Mutations in a minibinder designed against prefoldin subunit 3

Target, prefoldin subunit 3 from Bilateria: MTTTNDSNKSDGMKNSLGIPSAIFLEDVDNFMRQEENQENAEVVLRRLDEQHSKYKFMEMNLFRKKRTLKRQIPDIKTSLDMLKLLKAKQDSEDTVDTQFMLCDDLYVKAKVPPTNKVGLWLGANVMLEYTLQDAEALLSKNLQTATKNLNQLENDLDFLRDQLTTTEVNMARVYNWDVKRRSAEKERSAPTL

Starting design, 63 residues: QLFLFPLFAREKDGKLYIKFMAFPSESDYKRFLRENGLLDDDDDDDDSPFLVFFVEVEIPLSQ

Backbone model:
């Protein structure tokens, strides 16, 4: 399944979703001397900026998914609560006499007959009929899946936030390395008195 | 609390009968409205199935 291939490198490990880890630059001097970096801060900062943008894009997509899940879960719970009520009334076989407001200060009586079937709206103007038991089973599974996905998504967002922070710190460290390097070159060239 | 969408009405024996689609949550009701072109607010990418059932209401026309 998974191949171990880069355990010899200091750039770290991927999380379970394959999102690459940002590696904190403890030794900036050594990092900048690597062949691909060639002591060129402009090249390195551009790469880090691209990496930062990639993490931001992933973060944005996960925020959109989180918003959807945050709406779905309460809705599924409300539907399951309604199914529980309908099952209780199915067992009694009584109509429900209730009132609802038709307009300001006008209430009407309603009779809701017991039912053993409900609809699930699938989208695109498709509704399928289900027994109360089958609808409950499907919605319970969807709730479990949505809850699990939300938990994983929140973990992924926490991971991305750490990667963004690490990348931003690395950019600052490379920038400061370059400033120090340029200042040291300037002092060696300056006249002494 | 139910969110009701009227389907049709009929009158019989001095009583009005109105059939509704009933939705357990406001957001599912709004998703139904959006799919049918009756609401034009911000869209959501929520495609999950949701519960619908039917309620018939009897309204006496006198008294």
């Amino acid at each position: 399944m998974t191949t171990t291939n880069d355990s010899n490198k200091s750039d770290g490990m991927k999380n379970s979703l394959g999102i690459p880890s940002a590696i904190f630059l403890e030794d900036v001097d050594n990092f900048m001397r690597q062949e691909e970096n060639q002591e060129n801060a402009e090249v390195v900062l551009r790469r880090l900026d691209e990496q930062h943008s990639k993490y931001k894009f992933m973060e944005m997509n996960l925020f959109r998914k989180k918003r959807t899940l945050k709406r779905q879960i309460p809705d599924i719970k409300t539907s399951l609560d309604m199914l529980k009520l309908l099952k209780a009334k199915q067992d009694s076989e009584d109509t429900v006499d209730t009132q609802f407001m038709l307009c300001d200060d006008l209430y009407v009586k309603a009779k809701v007959p017991p039912t053993n079937k409900v609809g699930l709206w699938l989208g695109a103007n498709v509704m399928l009929e289900y027994t109360l038991q089958d609808a409950e089973a499907l919605l319970s599974k969807n709730l479990q899946t949505a809850t699990k996905n939300l938990n994983q998504l929140e973990n992924d967002l926490d991971f991305l936030r750490d990667q963004l922070t690490t990348t931003e710190v690395n950019m600052a460290r490379v920038y400061n390395w370059d400033v120090k390097r340029r200042s040291a070159e300037k002092e060696r060239s300056a006249p002494t008195l | 609390q139910l969110f009701l969408f009227p389907l049709f009405a009929r009158e019989k024996d001095g009583k009005l009968y109105i059939k509704f689609m009933a939705f357990p949550s406001e957001s599912d009701y709004k998703r139904f409205l959006r799919e049918n072109g009756l609401l034009d607010d911000d869209d959501d990418d929520d495609d999950s199935p949701f519960l619908v059932f039917f309620v018939e209401v009897e309204i006496p026309l006198s008294q």

The site combined a helical face of the target with neighboring strands. The binder's third strand paired with target Gly119 and Trp121, and its Leu51 lay among target Ser79, Met82, Leu83, Val118 and Leu120. The binder's first helix and loops reached target Arg71, Gln72 and Asp75. Mutations refer to the binder, and residues numbered above 63 belong to the target. All structures and outcomes were computed, with nothing measured in an assay.

1. S27G was predicted to boost binding. Ser27, in the first helix, had hydrogen-bonded to target Asp75, which glycine only grazed. However, binder Ser25 now packed against Asp75 and Ser48 hydrogen-bonded to Gln72, suggesting that removing the side chain let the neighboring loops settle. This variant became the working design.

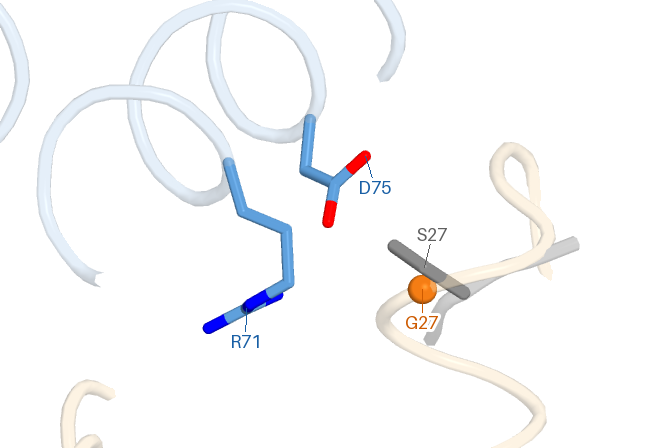
S27G near target Arg71 and Asp75, with the old side chain in gray, the new residue in orange and target residues in blue. Here and below, any dashes link polar atoms that lie close in one sampled model; the text follows the consensus of the predictions, so the two can differ.

2. F50N was strongly disfavored by the calculation. Asparagine kept the third strand's backbone hydrogen bond to target Trp121 but lost the packing supplied by Phe50, and binder Met21 also left that tryptophan. A small polar side chain was probably poor cover for the indole ring.

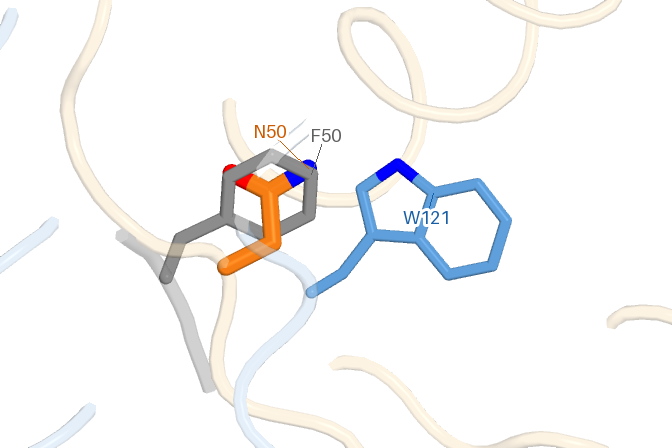
F50N beside target Trp121.

3. D46N+E56M left predicted binding essentially unchanged and was not retained. Loop residue 46 lost its salt bridge to target Arg71 and its contact with Thr68, while strand residue 56 lost a backbone hydrogen bond to Lys111. These contacts were either dispensable or offset by new packing from binder Asp28 and Val52.

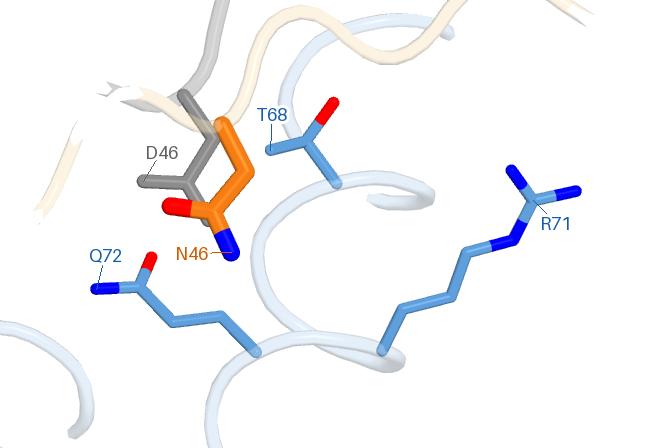
D46N with target Thr68, Arg71 and Gln72.

4. S25Y gave a far poorer predicted binder. Loop residue Ser25 had hydrogen-bonded to target Asp75 and nestled against Asp75 and Thr78. The variant could not be placed reliably on the target, perhaps because tyrosine was too bulky for this close approach to the helix.

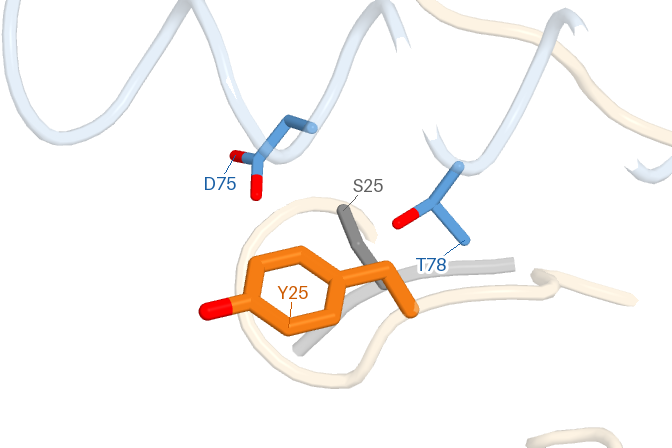
S25Y beside target Asp75 and Thr78.

5. F50Y+V52Q was predicted to diminish binding. Both strand positions kept their backbone hydrogen bonds and their packing, on target Trp121 and Met127 respectively. Binder Glu35, however, lost contact with Gly123 and Ala124, and Phe54 with Met127. Added polarity may have unsettled this hydrophobic face, though neither mutation was isolated.

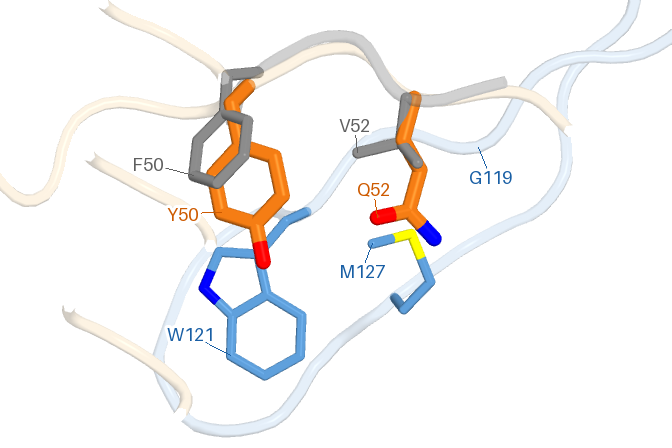
F50Y+V52Q with target Gly119, Trp121 and Met127.

6. E58D made no appreciable difference to the prediction and was set aside. The shorter acid, late in the third strand, lost a backbone hydrogen bond to target Lys109, suggesting that this part of the pairing contributed little.

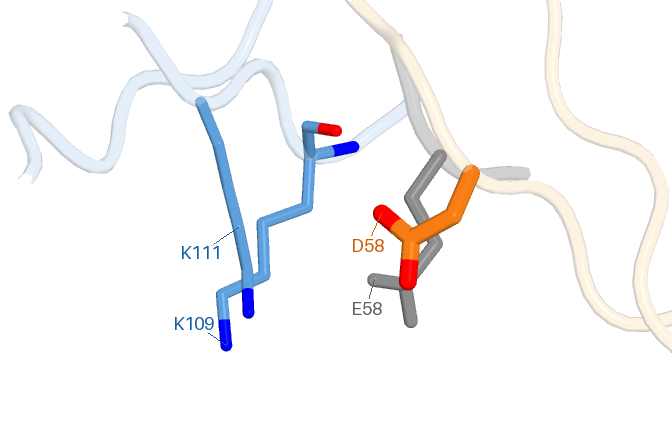
E58D near target Lys109 and Lys111.

7. R31W+F54L sharply diminished predicted binding. Tryptophan removed the like-charge pairing of helix residue Arg31 with target Arg71 but found no stable contact. Leu54 lost the packing of Phe54 on Met127. Binder Asp44 and Asp46 also lost their salt bridges to Arg71, with Asp43 forming one instead, so several changes could have contributed.

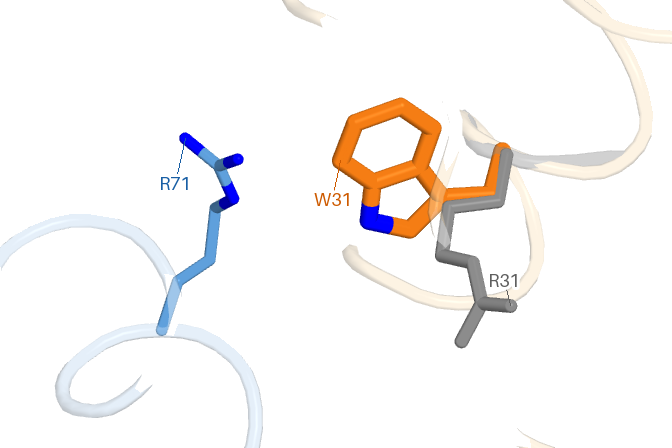
R31W near target Arg71.

8. The calculation heavily disfavored L51H. Leu51 had reached from the third strand into the largely hydrophobic pocket lined by target Met82, Leu83, Val118 and Leu120. With histidine, no dependable binding arrangement emerged, consistent with the cost of burying a polar ring there.

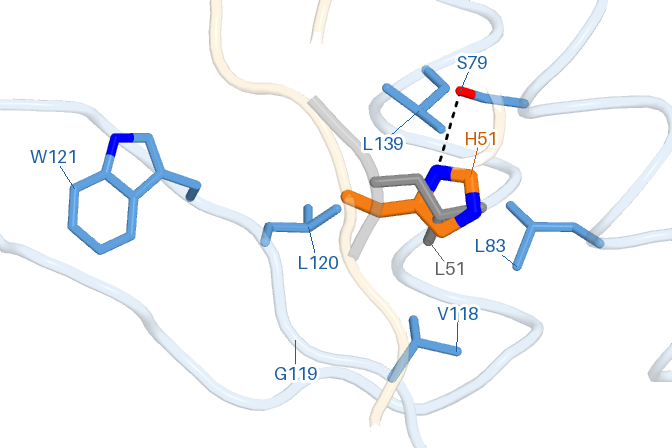
L51H among target Ser79, Leu83, Val118, Gly119, Leu120, Trp121 and Leu139.

9. D28Y+D46E was a much poorer predicted binder. Tyr28, in the first helix, replaced an acid close to target Asp75 and packed on that residue, while Glu46 kept the Arg71 salt bridge but left Gln72. Binder Pro24 and Ser25 both lost packing against the target helix. The tyrosine may have crowded them away, although it was not tested alone.

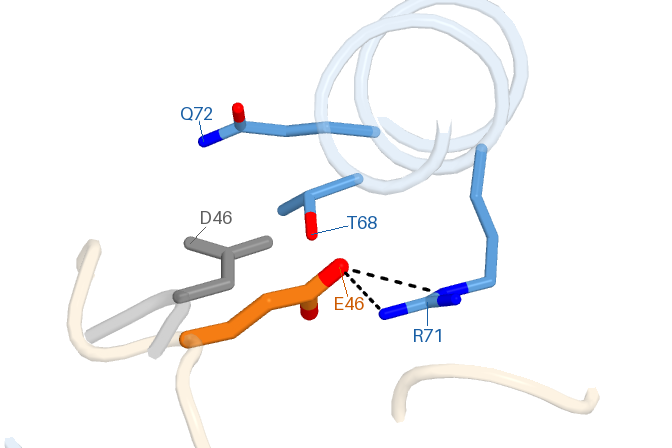
D46E with target Thr68, Arg71 and Gln72.

10. F50H was predicted to diminish binding greatly. Histidine preserved both the backbone hydrogen bond and the packing with target Trp121, although binder Asp46 lost its Arg71 salt bridge. The contacts did not explain so large a drop. Together with F50N, it suggested that hydrophobicity mattered here more than simply having a ring.

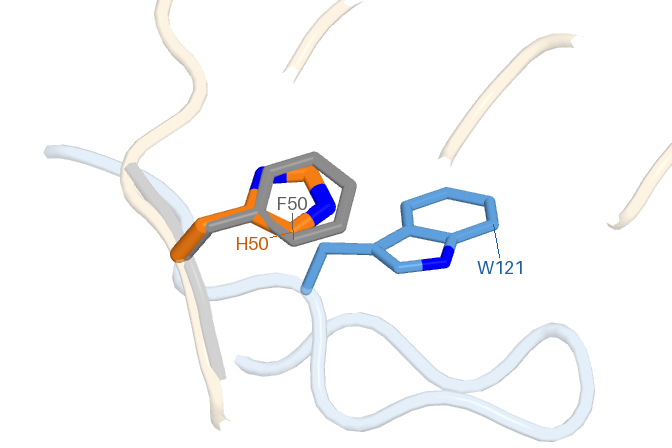
F50H beside target Trp121.

11. S25Q+V57I was strongly disfavored, and its modelled position on the target was uncertain. Ser25 had fitted against target Asp75 and Thr78, and strand residue Val57 against Val108. Both replacements were larger. The S25Y result made crowding at position 25 plausible, but Ile57 could not be excluded.

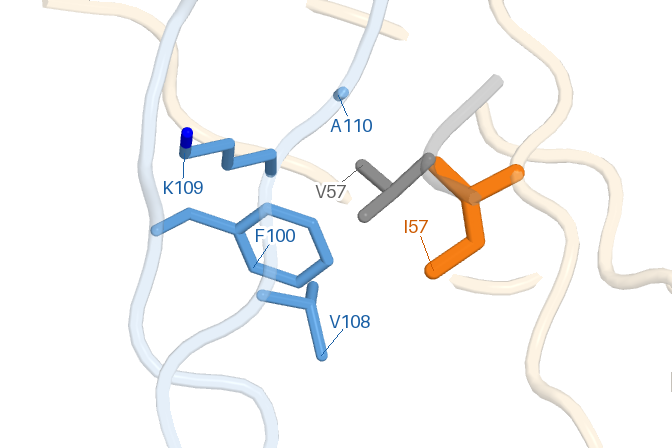
V57I with target Phe100, Val108, Lys109 and Ala110.

12. S25T+S48T diminished predicted binding. Both loop residues kept a hydroxyl group, yet Thr25 lost the hydrogen bond to target Asp75 and Thr48 the one to Gln72. Binder Pro24 also left Thr78. The added methyl groups may have turned the hydroxyls away from their partners.

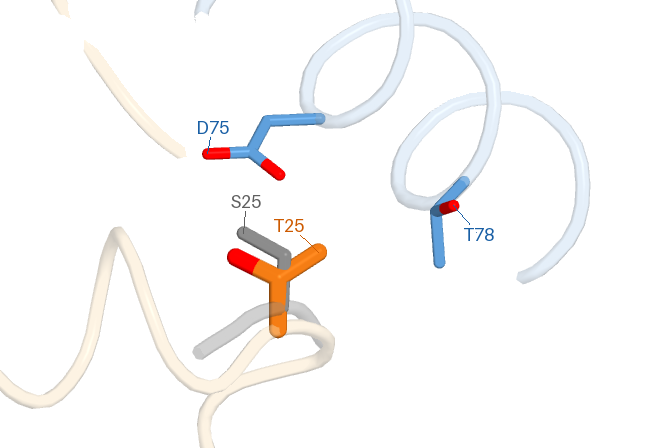
S25T beside target Asp75 and Thr78.

13. E35R+L51M yielded a poorer predicted binder. Helix residue Glu35 had accepted hydrogen bonds from target Trp121 and the Ala124 backbone. Arginine, a donor, made neither, and both binder salt bridges to Arg71 disappeared. Met51 touched the same pocket residues as leucine, making the charge reversal the likelier, though unproven, cause.

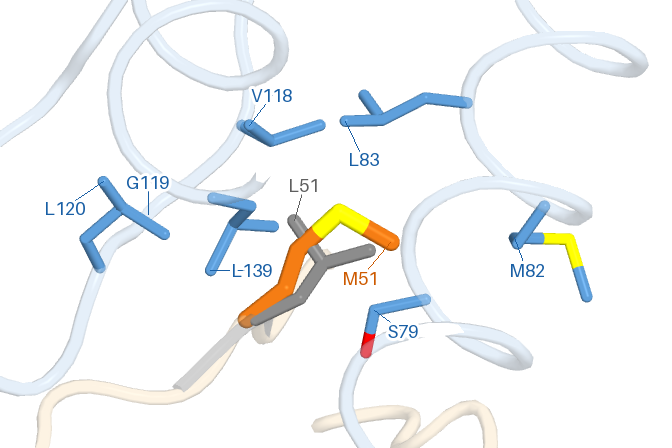
L51M among target Ser79, Met82, Leu83, Val118, Gly119, Leu120 and Leu139.

14. D28E+F53L was disfavored by the calculation. Glu28 gained a hydrogen bond to target Ser79 and packed on Asp75, while strand residue 53 kept Met82 but exchanged Leu86 for Val118. Binder Glu35 lost Gly123 and Ala124, and Asp46 its salt bridge. These losses may have outweighed the new bond.

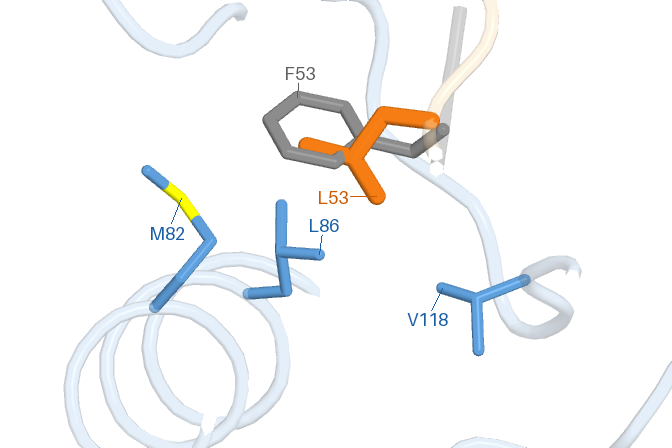
F53L with target Met82, Leu86 and Val118.

15. E35D+V57A was predicted to boost binding. Asp35 retained the contacts of glutamate and added a hydrogen bond to the backbone of target Asn125, while Ala57 still packed on Val108. The shorter acid appeared well matched to the backbone amides of this target loop, though its effect was not isolated. Both mutations joined S27G in the working design.

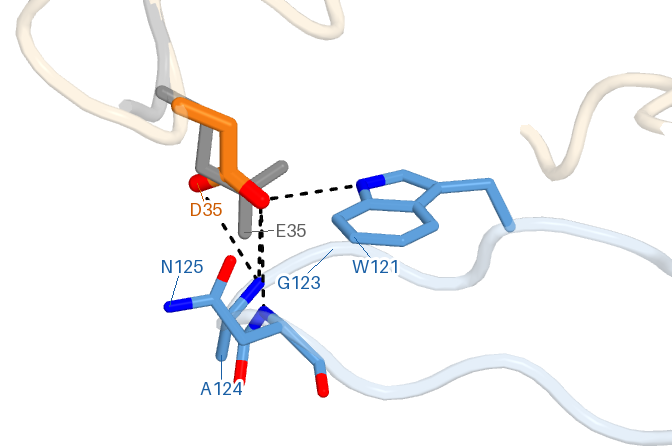
E35D with target Trp121, Gly123, Ala124 and Asn125.

16. D45T+F50V was a poorer predicted binder than the updated working design. Loop residue 45, previously only brushing target Arg64 and Thr68, made no lasting contact. Val50 kept its backbone bond and packing with Trp121, but binder Met21 lost Trp121 and Phe54 lost Met127. Despite new Trp121 contacts from Asp35 and Asn36, valine may have been too small to support this cluster.

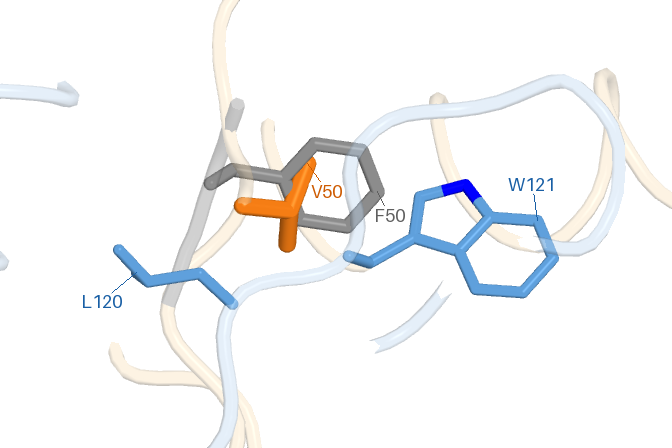
F50V beside target Leu120 and Trp121.

17. The calculation favored V55A+E56Y. In the third strand, Ala55 gave up the packing of valine on target Val112, while Tyr56 kept the backbone hydrogen bond to Lys111 and added packing on Pro113. Binder Pro6, Phe20 and Val52 gained contacts with Phe100, Ala110 and Gly119, respectively. Ring packing on proline and a closer fit around alanine could each have helped. Both mutations were kept.

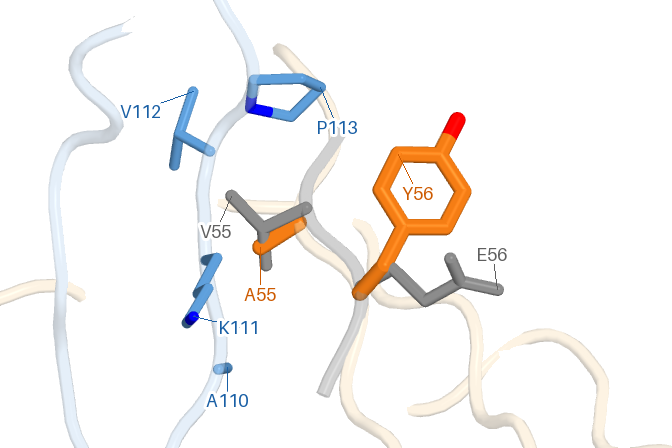
V55A+E56Y with target Ala110, Lys111, Val112 and Pro113.

The best design overall carried S27G+E35D+V55A+E56Y+V57A. It was a far better predicted binder than the starting design, and its interface was modelled with confidence.

Final design: QLFLFPLFAREKDGKLYIKFMAFPSEGDYKRFLRDNGLLDDDDDDDDSPFLVFFAYAEIPLSQ

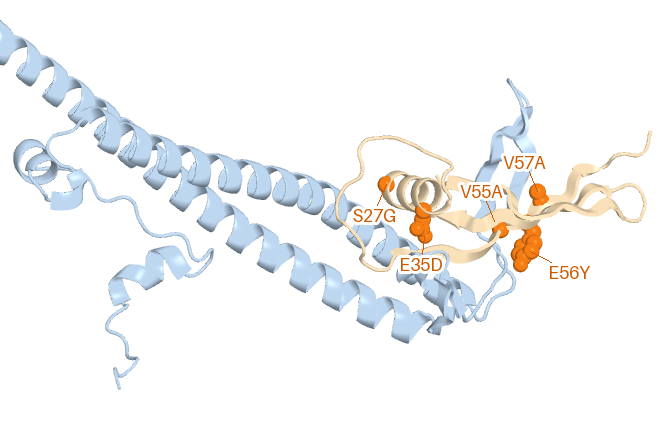
The final complex, with the target in pale blue, the binder in pale orange and side chains that differ from the start as orange spheres.

For this target, the predictions favored a binder strand paired with Gly119, Trp121 and Lys111 and carrying hydrophobic side chains: Phe50 against Trp121, Leu51 in the pocket around Met82, and Val52 and Phe54 over Met127. Along the target helix, they favored small residues, namely Ser25 bonded to Asp75 and Gly27 nearby. In paired mutations, they also favored a short acid at position 35 facing the Ala124–Asn125 backbone, and tyrosine at 56 against Pro113, flanked by alanines. Binder Asp44 and Asp46 complemented target Arg71, although the Asp46 salt bridge appeared dispensable.

The clearest things to avoid, according to the predictions, were polar replacements at positions 50 and 51 and bulk at 25. Variants with arginine at 35, larger residues at 28, or leucine at 53 or 54 were also disfavored, but each carried a second mutation.